The binder, a nanobody, covered a mostly helical face of the competence protein ComFB from Paenibacillus ferrarius. On this face, exposed hydrophobic side chains lay beside an acidic loop, with both ends of the target chain nearby. All structures and binding outcomes described here were computed, and none was measured.

Target sequence: MVELLENLEEVLIGDEGVLISLRMGDGLNKGKVEEACTILDKLAIMWSETDSIPKKAVDLFINIYPVLMTSQEHYSEHEAREIMDAADQLMIKVINCVNP

Starting nanobody: QVQLQESGGGLVQAGGSLRLSCAASGRIDSKFVFAWFRQTPGKEREFVAAISWGRGRTLYADSVKGRLTISRGNAKNTVSLQMNVLKPDDTAVYYCAAVNVEEDDDYVYWGQGTQVTVSS

Backbone model:
Amino acid sequence: MVELLENLEEVLIGDEGVLISLRMGDGLNKGKVEEACTILDKLAIMWSETDSIPKKAVDLFINIYPVLMTSQEHYSEHEAREIMDAADQLMIKVINCVNP
Amino acid sequence: QVQLQESGGGLVQAGGSLRLSCAASGRIDSKFVFAWFRQTPGKEREFVAAISWGRGRTLYADSVKGRLTISRGNAKNTVSLQMNVLKPDDTAVYYCAAVNVEEDDDYVYWGQGTQVTVSS
């Protein structure tokens, strides 16, 4: 689980991470979006029977949607749609991690 | 304090089915997650499927979706892995694993493994 959360951090804000690539103007890293969704699914089952999640997880989660929402404004109409689709996909997975 | 014992492995022809069982002894409560892993010689253990004990949520590796089903077994404190449409690539030692998620952040209880061999 600690390794899973570290991997999620790398996929989101590490080198060529989803949030970093968008902020740097390098576009949507679709491969890393898929990796993030896989990791989030694993975290959701490991947290399904707990009453809390780590603060690092909360810090990562609260930045996903705002970064994607802000970033899509600086991309083409087509890429903006892809960015917002990824945002929806990621947030569904995040919701599964935090639902009671 | 929890012990896991797998059973149900064996030899089966491709396209066939096999049902693995994992019996857990000790205190099992709603905070447990159980999983199946598999390992072929020379490779690292590969996640197969997991089930949470309280809510009954399941997760499957992409390589086994639609063919393998993890569930609570018929006996108390057992987990089953129903394996359908088996392929030679499914040949491996299958391990049952468990964790109490209030106590640990990774699987800490492991069985001895049961061999599954799928012949062509």

Residues were numbered sequentially along each chain, without an antibody numbering scheme. At the start, the binder's CDR2 lay across target S48 and E49, its L59 rested on target D41, K42 and I45, and its CDR3 covered target M46 and reached M1. Every mutation was in the binder, and each variant was compared with the parent sequence, the best design up to that point.

The R57K variant was predicted to bind the target about as well as the parent. In CDR2, lysine kept arginine's hydrogen bond to the backbone of target N96, and added one to N99 and packing on S48. Losses elsewhere, including the backbone hydrogen bond from binder D105 to target M1, may have offset these gains. The parent stayed.

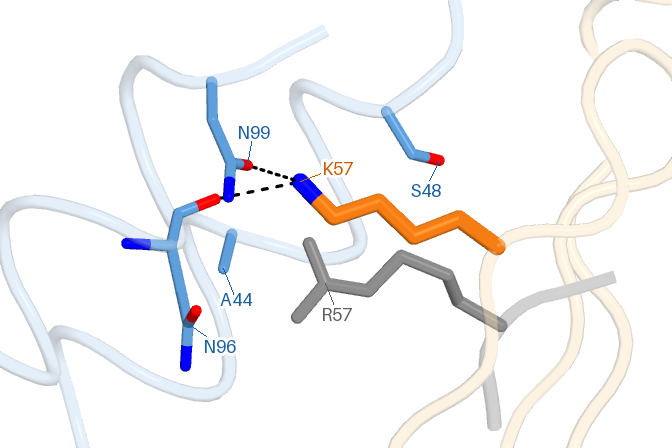
R57K near target A44, S48, N96 and N99, with the old side chain in gray, the new one in orange and target residues in blue. These views use one predicted model apiece and draw its polar contacts as dashes; the description keeps to bonds found in a majority of the models.

I'd call D105Y a heavy loser for predicted binding. The CDR3 aspartate had packed against target M1 and hydrogen-bonded to it backbone to backbone, whereas the tyrosine variant could not be placed reliably. A small acidic residue plausibly suited the target's amino terminus better than a bulky ring.

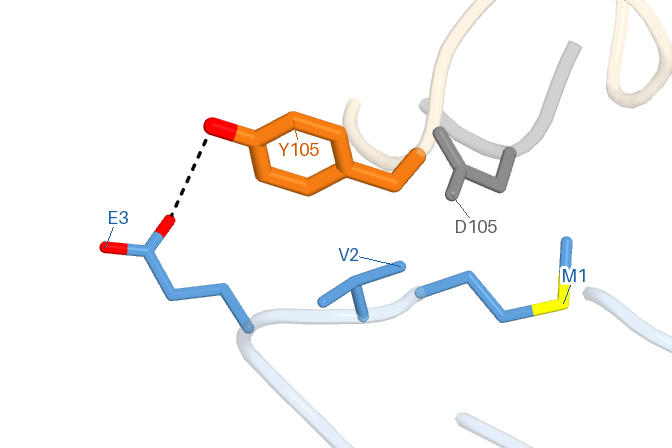
D105Y beside target M1, V2 and E3.

For G54->R + R55->G, the computation gave weaker binding. Both CDR2 residues had hydrogen-bonded to target E49 through their backbones, and R55 had also reached S48, N99 and P100. No dependable binding mode emerged. Shifting the arginine by one position preserved the charge, but perhaps not the shape or reach of the turn.

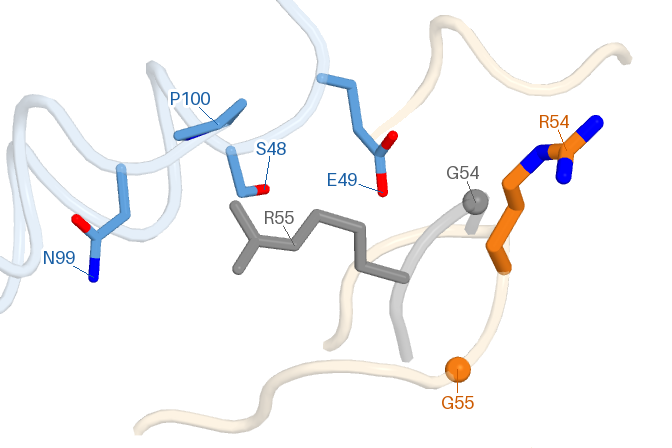
G54->R + R55->G laid onto the parent's pose, with target S48, E49, N99 and P100.

R57->K + V99->I made the binder more potent in the prediction and became the parent sequence. K57 packed on target S48 and hydrogen-bonded to N96 and N99, while I99 in CDR3 sat on target M46 as valine had. Salt bridges appeared from binder R55 to target D51 and from binder D62 to target K93, although binder S52 lost its hydrogen bond to S48. Since R57->K alone had been neutral, I inferred that the larger isoleucine helped, by itself or together with the lysine.

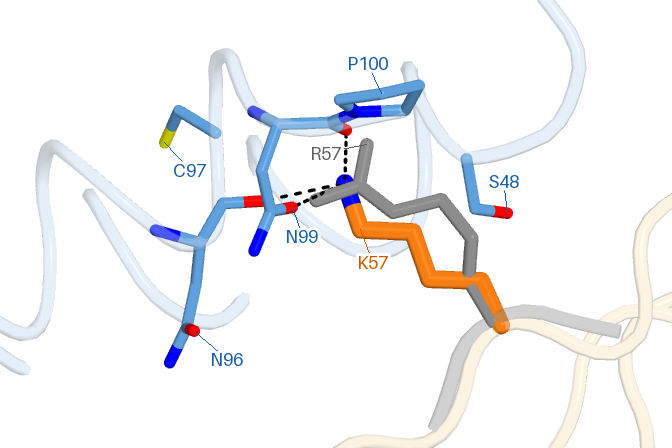
R57->K with the old binder laid onto the new pose, near target S48, N96, C97, N99 and P100.

The R55->K variant was predicted to bind less well. Lysine retained the contacts with target E49 and the salt bridge to D51, but lost arginine's packing on T50 and its hydrogen bond to that residue's backbone. Charge alone seemed insufficient here, since arginine's broad guanidinium group can engage more of a loop at once.

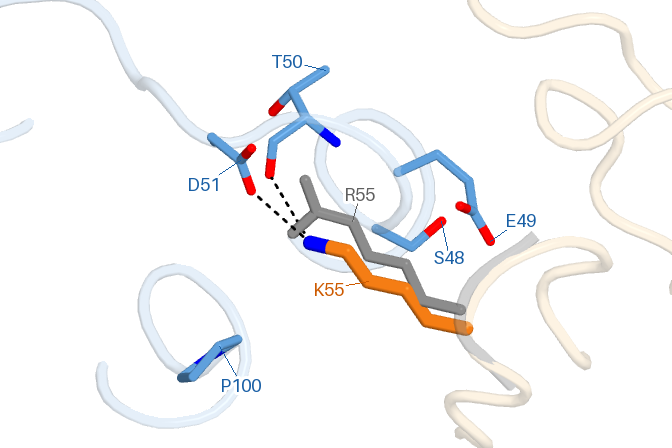
R55->K against target S48, E49, T50, D51 and P100.

I'd count K31->N + R55->T as a large predicted loss. K31 in CDR1 had hydrogen-bonded to the backbone of target E49, and R55 had spanned E49 to D51. The model could not settle on a complex. Removing two positive charges facing an acidic loop was a likely cause, though their shares could not be separated.

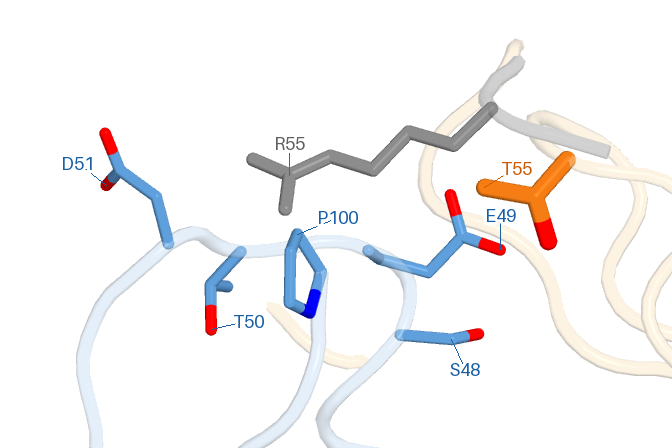
R55->T with target S48, E49, T50, D51 and P100.

Computed binding for L59->M + D105->W was far weaker. Binder L59 had packed on target I45, while D105 only grazed M1 and M46 in this parent. The variant had no trustworthy placement. The tryptophan echoed the earlier trouble with a ring at 105, but the methionine could also have contributed.

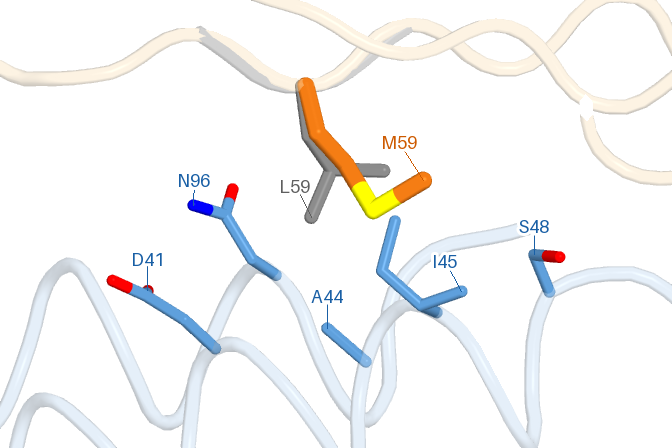
L59->M laid onto the parent's pose, near target D41, A44, I45, S48 and N96.

R55->K + K57->R left the binder less potent in the prediction, and its pose shifted. K55 contacted target S48 and E49 but no longer reached T50 or D51. R57 still packed on S48, without lysine's hydrogen bonds to N96 and N99. The salt bridge from binder D62 to target K93 also went, and new contacts with target K42, M1 and M46 apparently did not compensate. The two basic residues did not seem interchangeable.

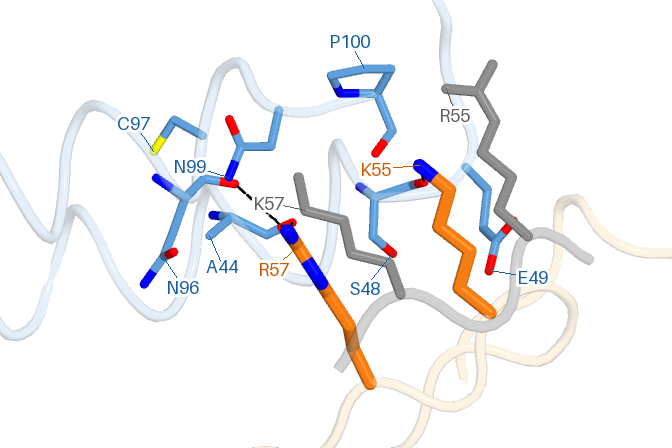
R55->K + K57->R among target A44, S48, E49, N96, C97, N99 and P100.

The I99->F + Y107->S variant was predicted to bind far worse. In CDR3, I99 had packed on target M46 and Y107 had lightly brushed I45. With both replaced, the binder's position was uncertain. Phenylalanine may have crowded M46, or serine may have removed bulk that supported the loop.

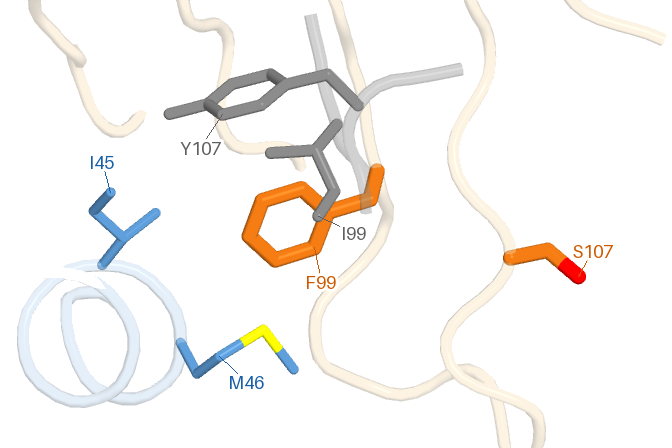
I99->F + Y107->S by target I45 and M46.

I'd put R55->Y + V101->I down as a major loss in modelled binding. R55 had held target E49, T50 and D51, and V101 in CDR3 had packed on target M46. No convincing complex formed. Tyrosine could not replace the salt bridge, and isoleucine may have been too large, but neither was tested alone.

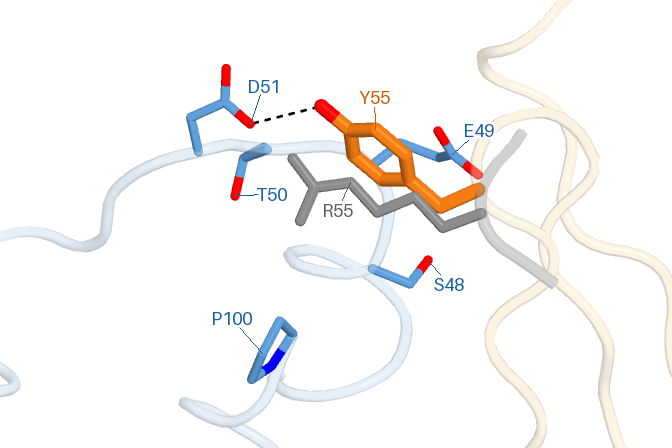
R55->Y near target S48, E49, T50, D51 and P100.

The calculation for S52->K + L59->S gave much weaker binding and no reliable arrangement of the two proteins. Binder S52 had hydrogen-bonded to target E49 and packed against it, so a long lysine may not have fitted despite its complementary charge. Serine at 59 also offered little hydrophobic surface to target I45.

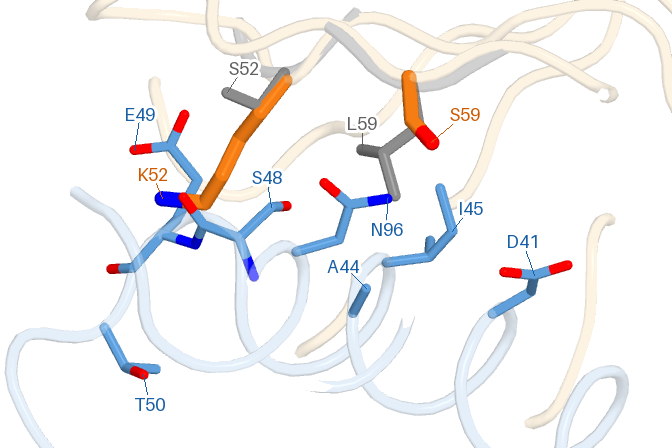
S52->K + L59->S laid onto the parent's pose, with target D41, A44, I45, S48, E49, T50 and N96.

L59->Y + Y107->K was expected to make the binder far less potent. Both original residues had met target I45, the leucine closely and the tyrosine only faintly. The new contacts could not be established. A ring at 59 might have been too bulky, and a charge at 107 might have been poorly suited to the hydrophobic patch.

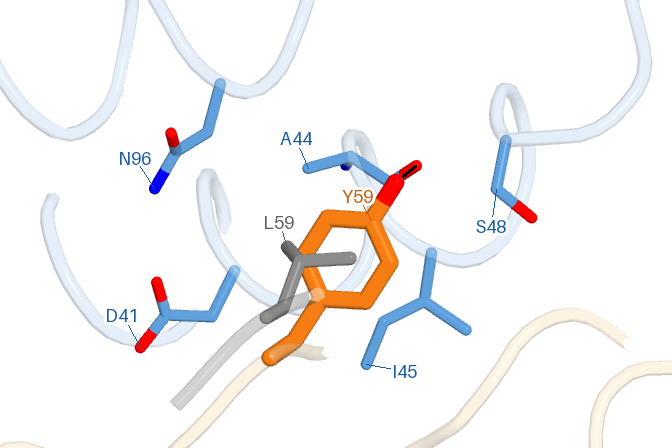
L59->Y beside target D41, A44, I45, S48 and N96.

The V101->A variant bound far worse, according to the prediction. Valine had packed on target M46, and trimming it to alanine was enough to leave the binding mode unresolved. This single mutation suggested that M46 needed the cover of valine's branched side chain.

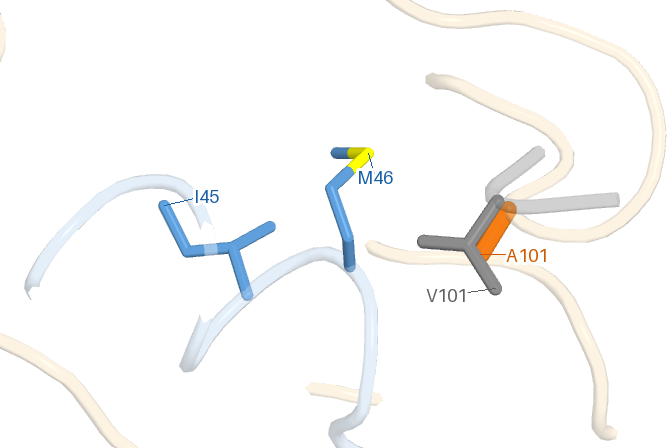
V101->A next to target I45 and M46.

I'd call L59->V a winner for predicted binding, and it was carried forward. Valine kept the packing on target I45 and added D41. Binder K57 gained packing on target P100, and binder D62 gained a hydrogen bond to target Q89, though it also came near the like charge of D41. The shorter hydrophobic side chain may have let the binder settle closer to the helices.

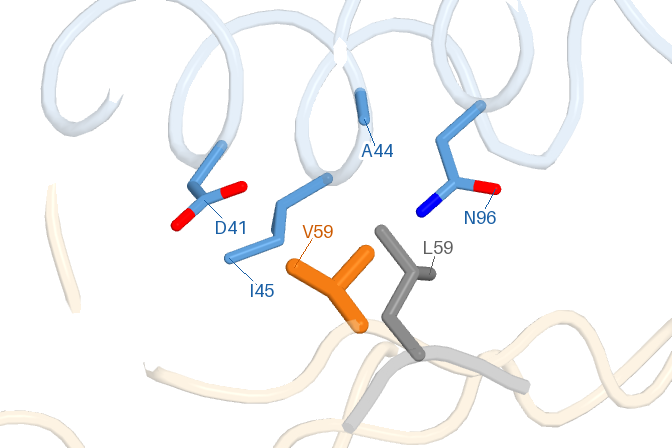
L59->V with target D41, A44, I45 and N96.

Computed binding for G54->A + K57->R was much weaker. A54 kept the backbone hydrogen bond to target E49, and R57 still packed on target S48 and N99 and bonded to the backbone near the target's carboxyl terminus. Lysine's hydrogen bond to the N99 side chain and its packing on P100 were lost, but one to the P100 backbone appeared. These modest changes did not explain so large a drop.

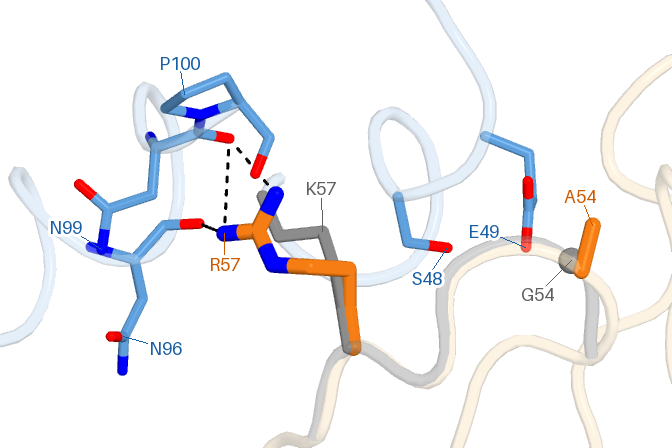
G54->A + K57->R near target S48, E49, N96, N99 and P100.

K57->V + V59->L rendered the binder far less potent in the model, with no credible pose. K57 had reached target S48, N96, N99 and P100, and V59 had packed on D41 and I45. Restoring leucine merely recreated the previous parent, which had a defined pose, so the further damage pointed to V57. Valine lacked both lysine's length and its hydrogen-bonding tip.

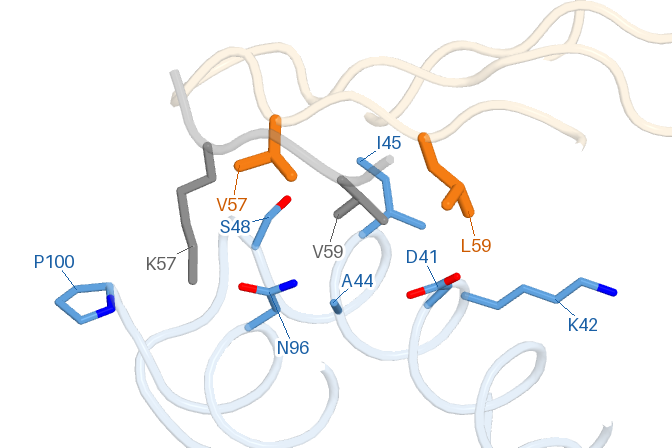
K57->V + V59->L among target D41, K42, A44, I45, S48, N96 and P100.

The K57->S + V59->L variant was predicted to bind far worse. It replaced the same residues facing target N96, N99 and I45, and it too could not be positioned with any certainty. Serine can donate a hydrogen bond, so polarity alone seemed inadequate at 57. The position probably needed a long, basic side chain.

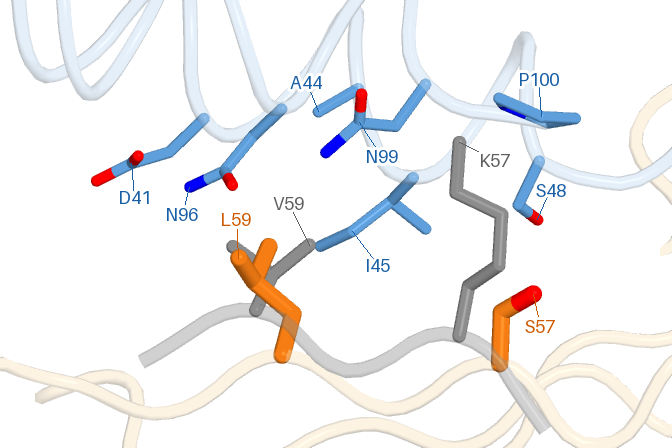
K57->S + V59->L among target D41, A44, I45, S48, N96, N99 and P100.

I'd rate A50->G + W53->V a gain in predicted binding, and it became the parent sequence. In CDR2, glycine gave up most of alanine's packing on target I45, while valine, like tryptophan, only skimmed E49. Binder framework residue F47 gained packing on target K42, and K57 gained a hydrogen bond to the N96 side chain but left P100. Binder R55 lost a salt bridge to E49 and its hydrogen bond to T50, and binder K65 approached the like charge of target K93. Less bulk may have allowed better seating, but the mixed contacts gave no clear reason, and neither mutation could be credited alone.

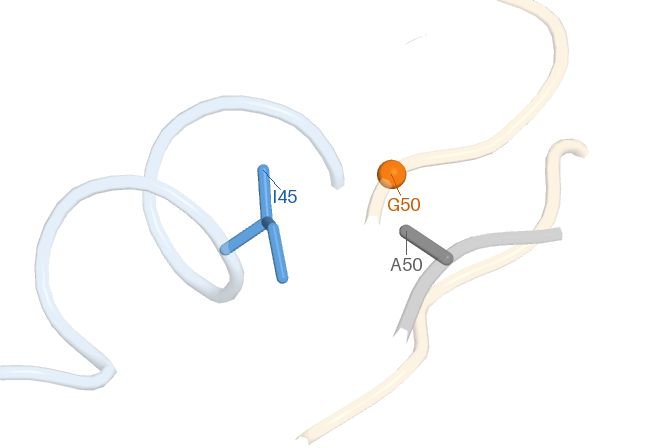
A50->G beside target I45.

For G56->T + D105->Y, computed binding was far weaker. Position 56 in CDR2 stayed at the fringe of target E49. D105 had packed on target M1 and V2 and hydrogen-bonded to the backbone of M1, V2 and E3, whereas tyrosine made only glancing contact with M1 and M46. Binder K57 also lost its bond to the N96 side chain. Losing the hold on the amino terminus fitted the earlier D105->Y result, although threonine may have added to the cost.

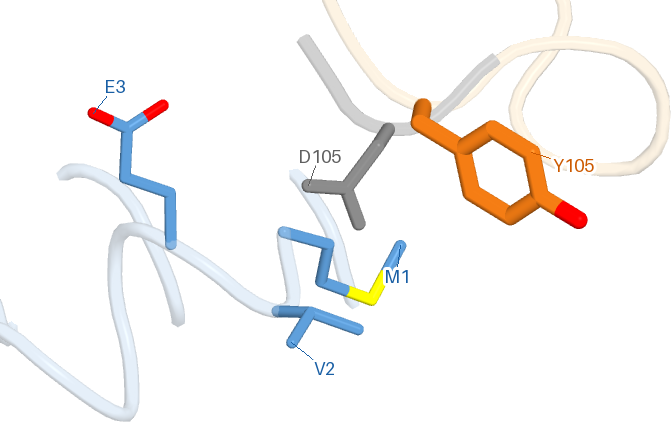
D105->Y by target M1, V2 and E3.

The best design overall carried A50->G + W53->V + R57->K + L59->V + V99->I. It was predicted to bind far better than the starting nanobody, and its modelled interface was confident.

Final nanobody: QVQLQESGGGLVQAGGSLRLSCAASGRIDSKFVFAWFRQTPGKEREFVAGISVGRGKTVYADSVKGRLTISRGNAKNTVSLQMNVLKPDDTAVYYCAAINVEEDDDYVYWGQGTQVTVSS

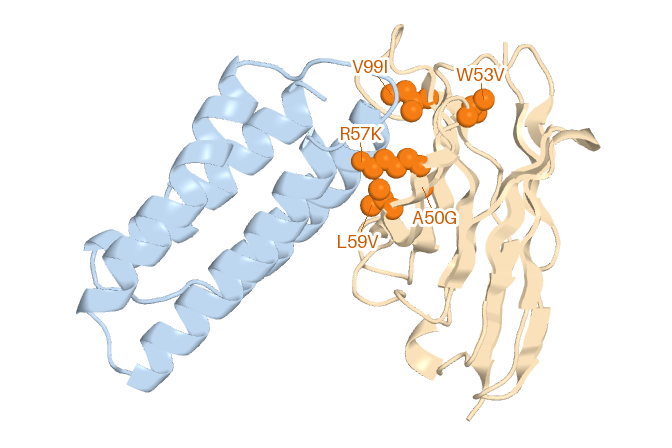
The whole final complex, with the target in pale blue, the binder in pale orange and the side chains that differ from the start as orange spheres.

Taken together, the predictions favored a binder that covered target I45 and M46 with moderately sized hydrophobic side chains and held the surrounding edges with polar ones. Valine suited binder positions 59 and 101, with V33, F47 and Y107 completing the cover, and I99, G50 and V53 were favored as parts of paired mutations. At the target's acidic E49 to D51 loop, the preferred arrangement was arginine at binder 55, with small S52 and G54 bonding to E49 and K31 alongside. Binder 57 needed length and a hydrogen-bonding tip to reach target N96, with lysine present in every improved design. Binder D105 held the target's amino terminus, and D62 paired with target Q89 and K93. The predictions argued against aromatic rings at 105, short side chains at 57, alanine at 101 and any tested replacement of R55, even lysine. Added bulk at 52, 54 or 56 and rings at 59 or 99 also looked unfavorable, though each was seen only together with another mutation.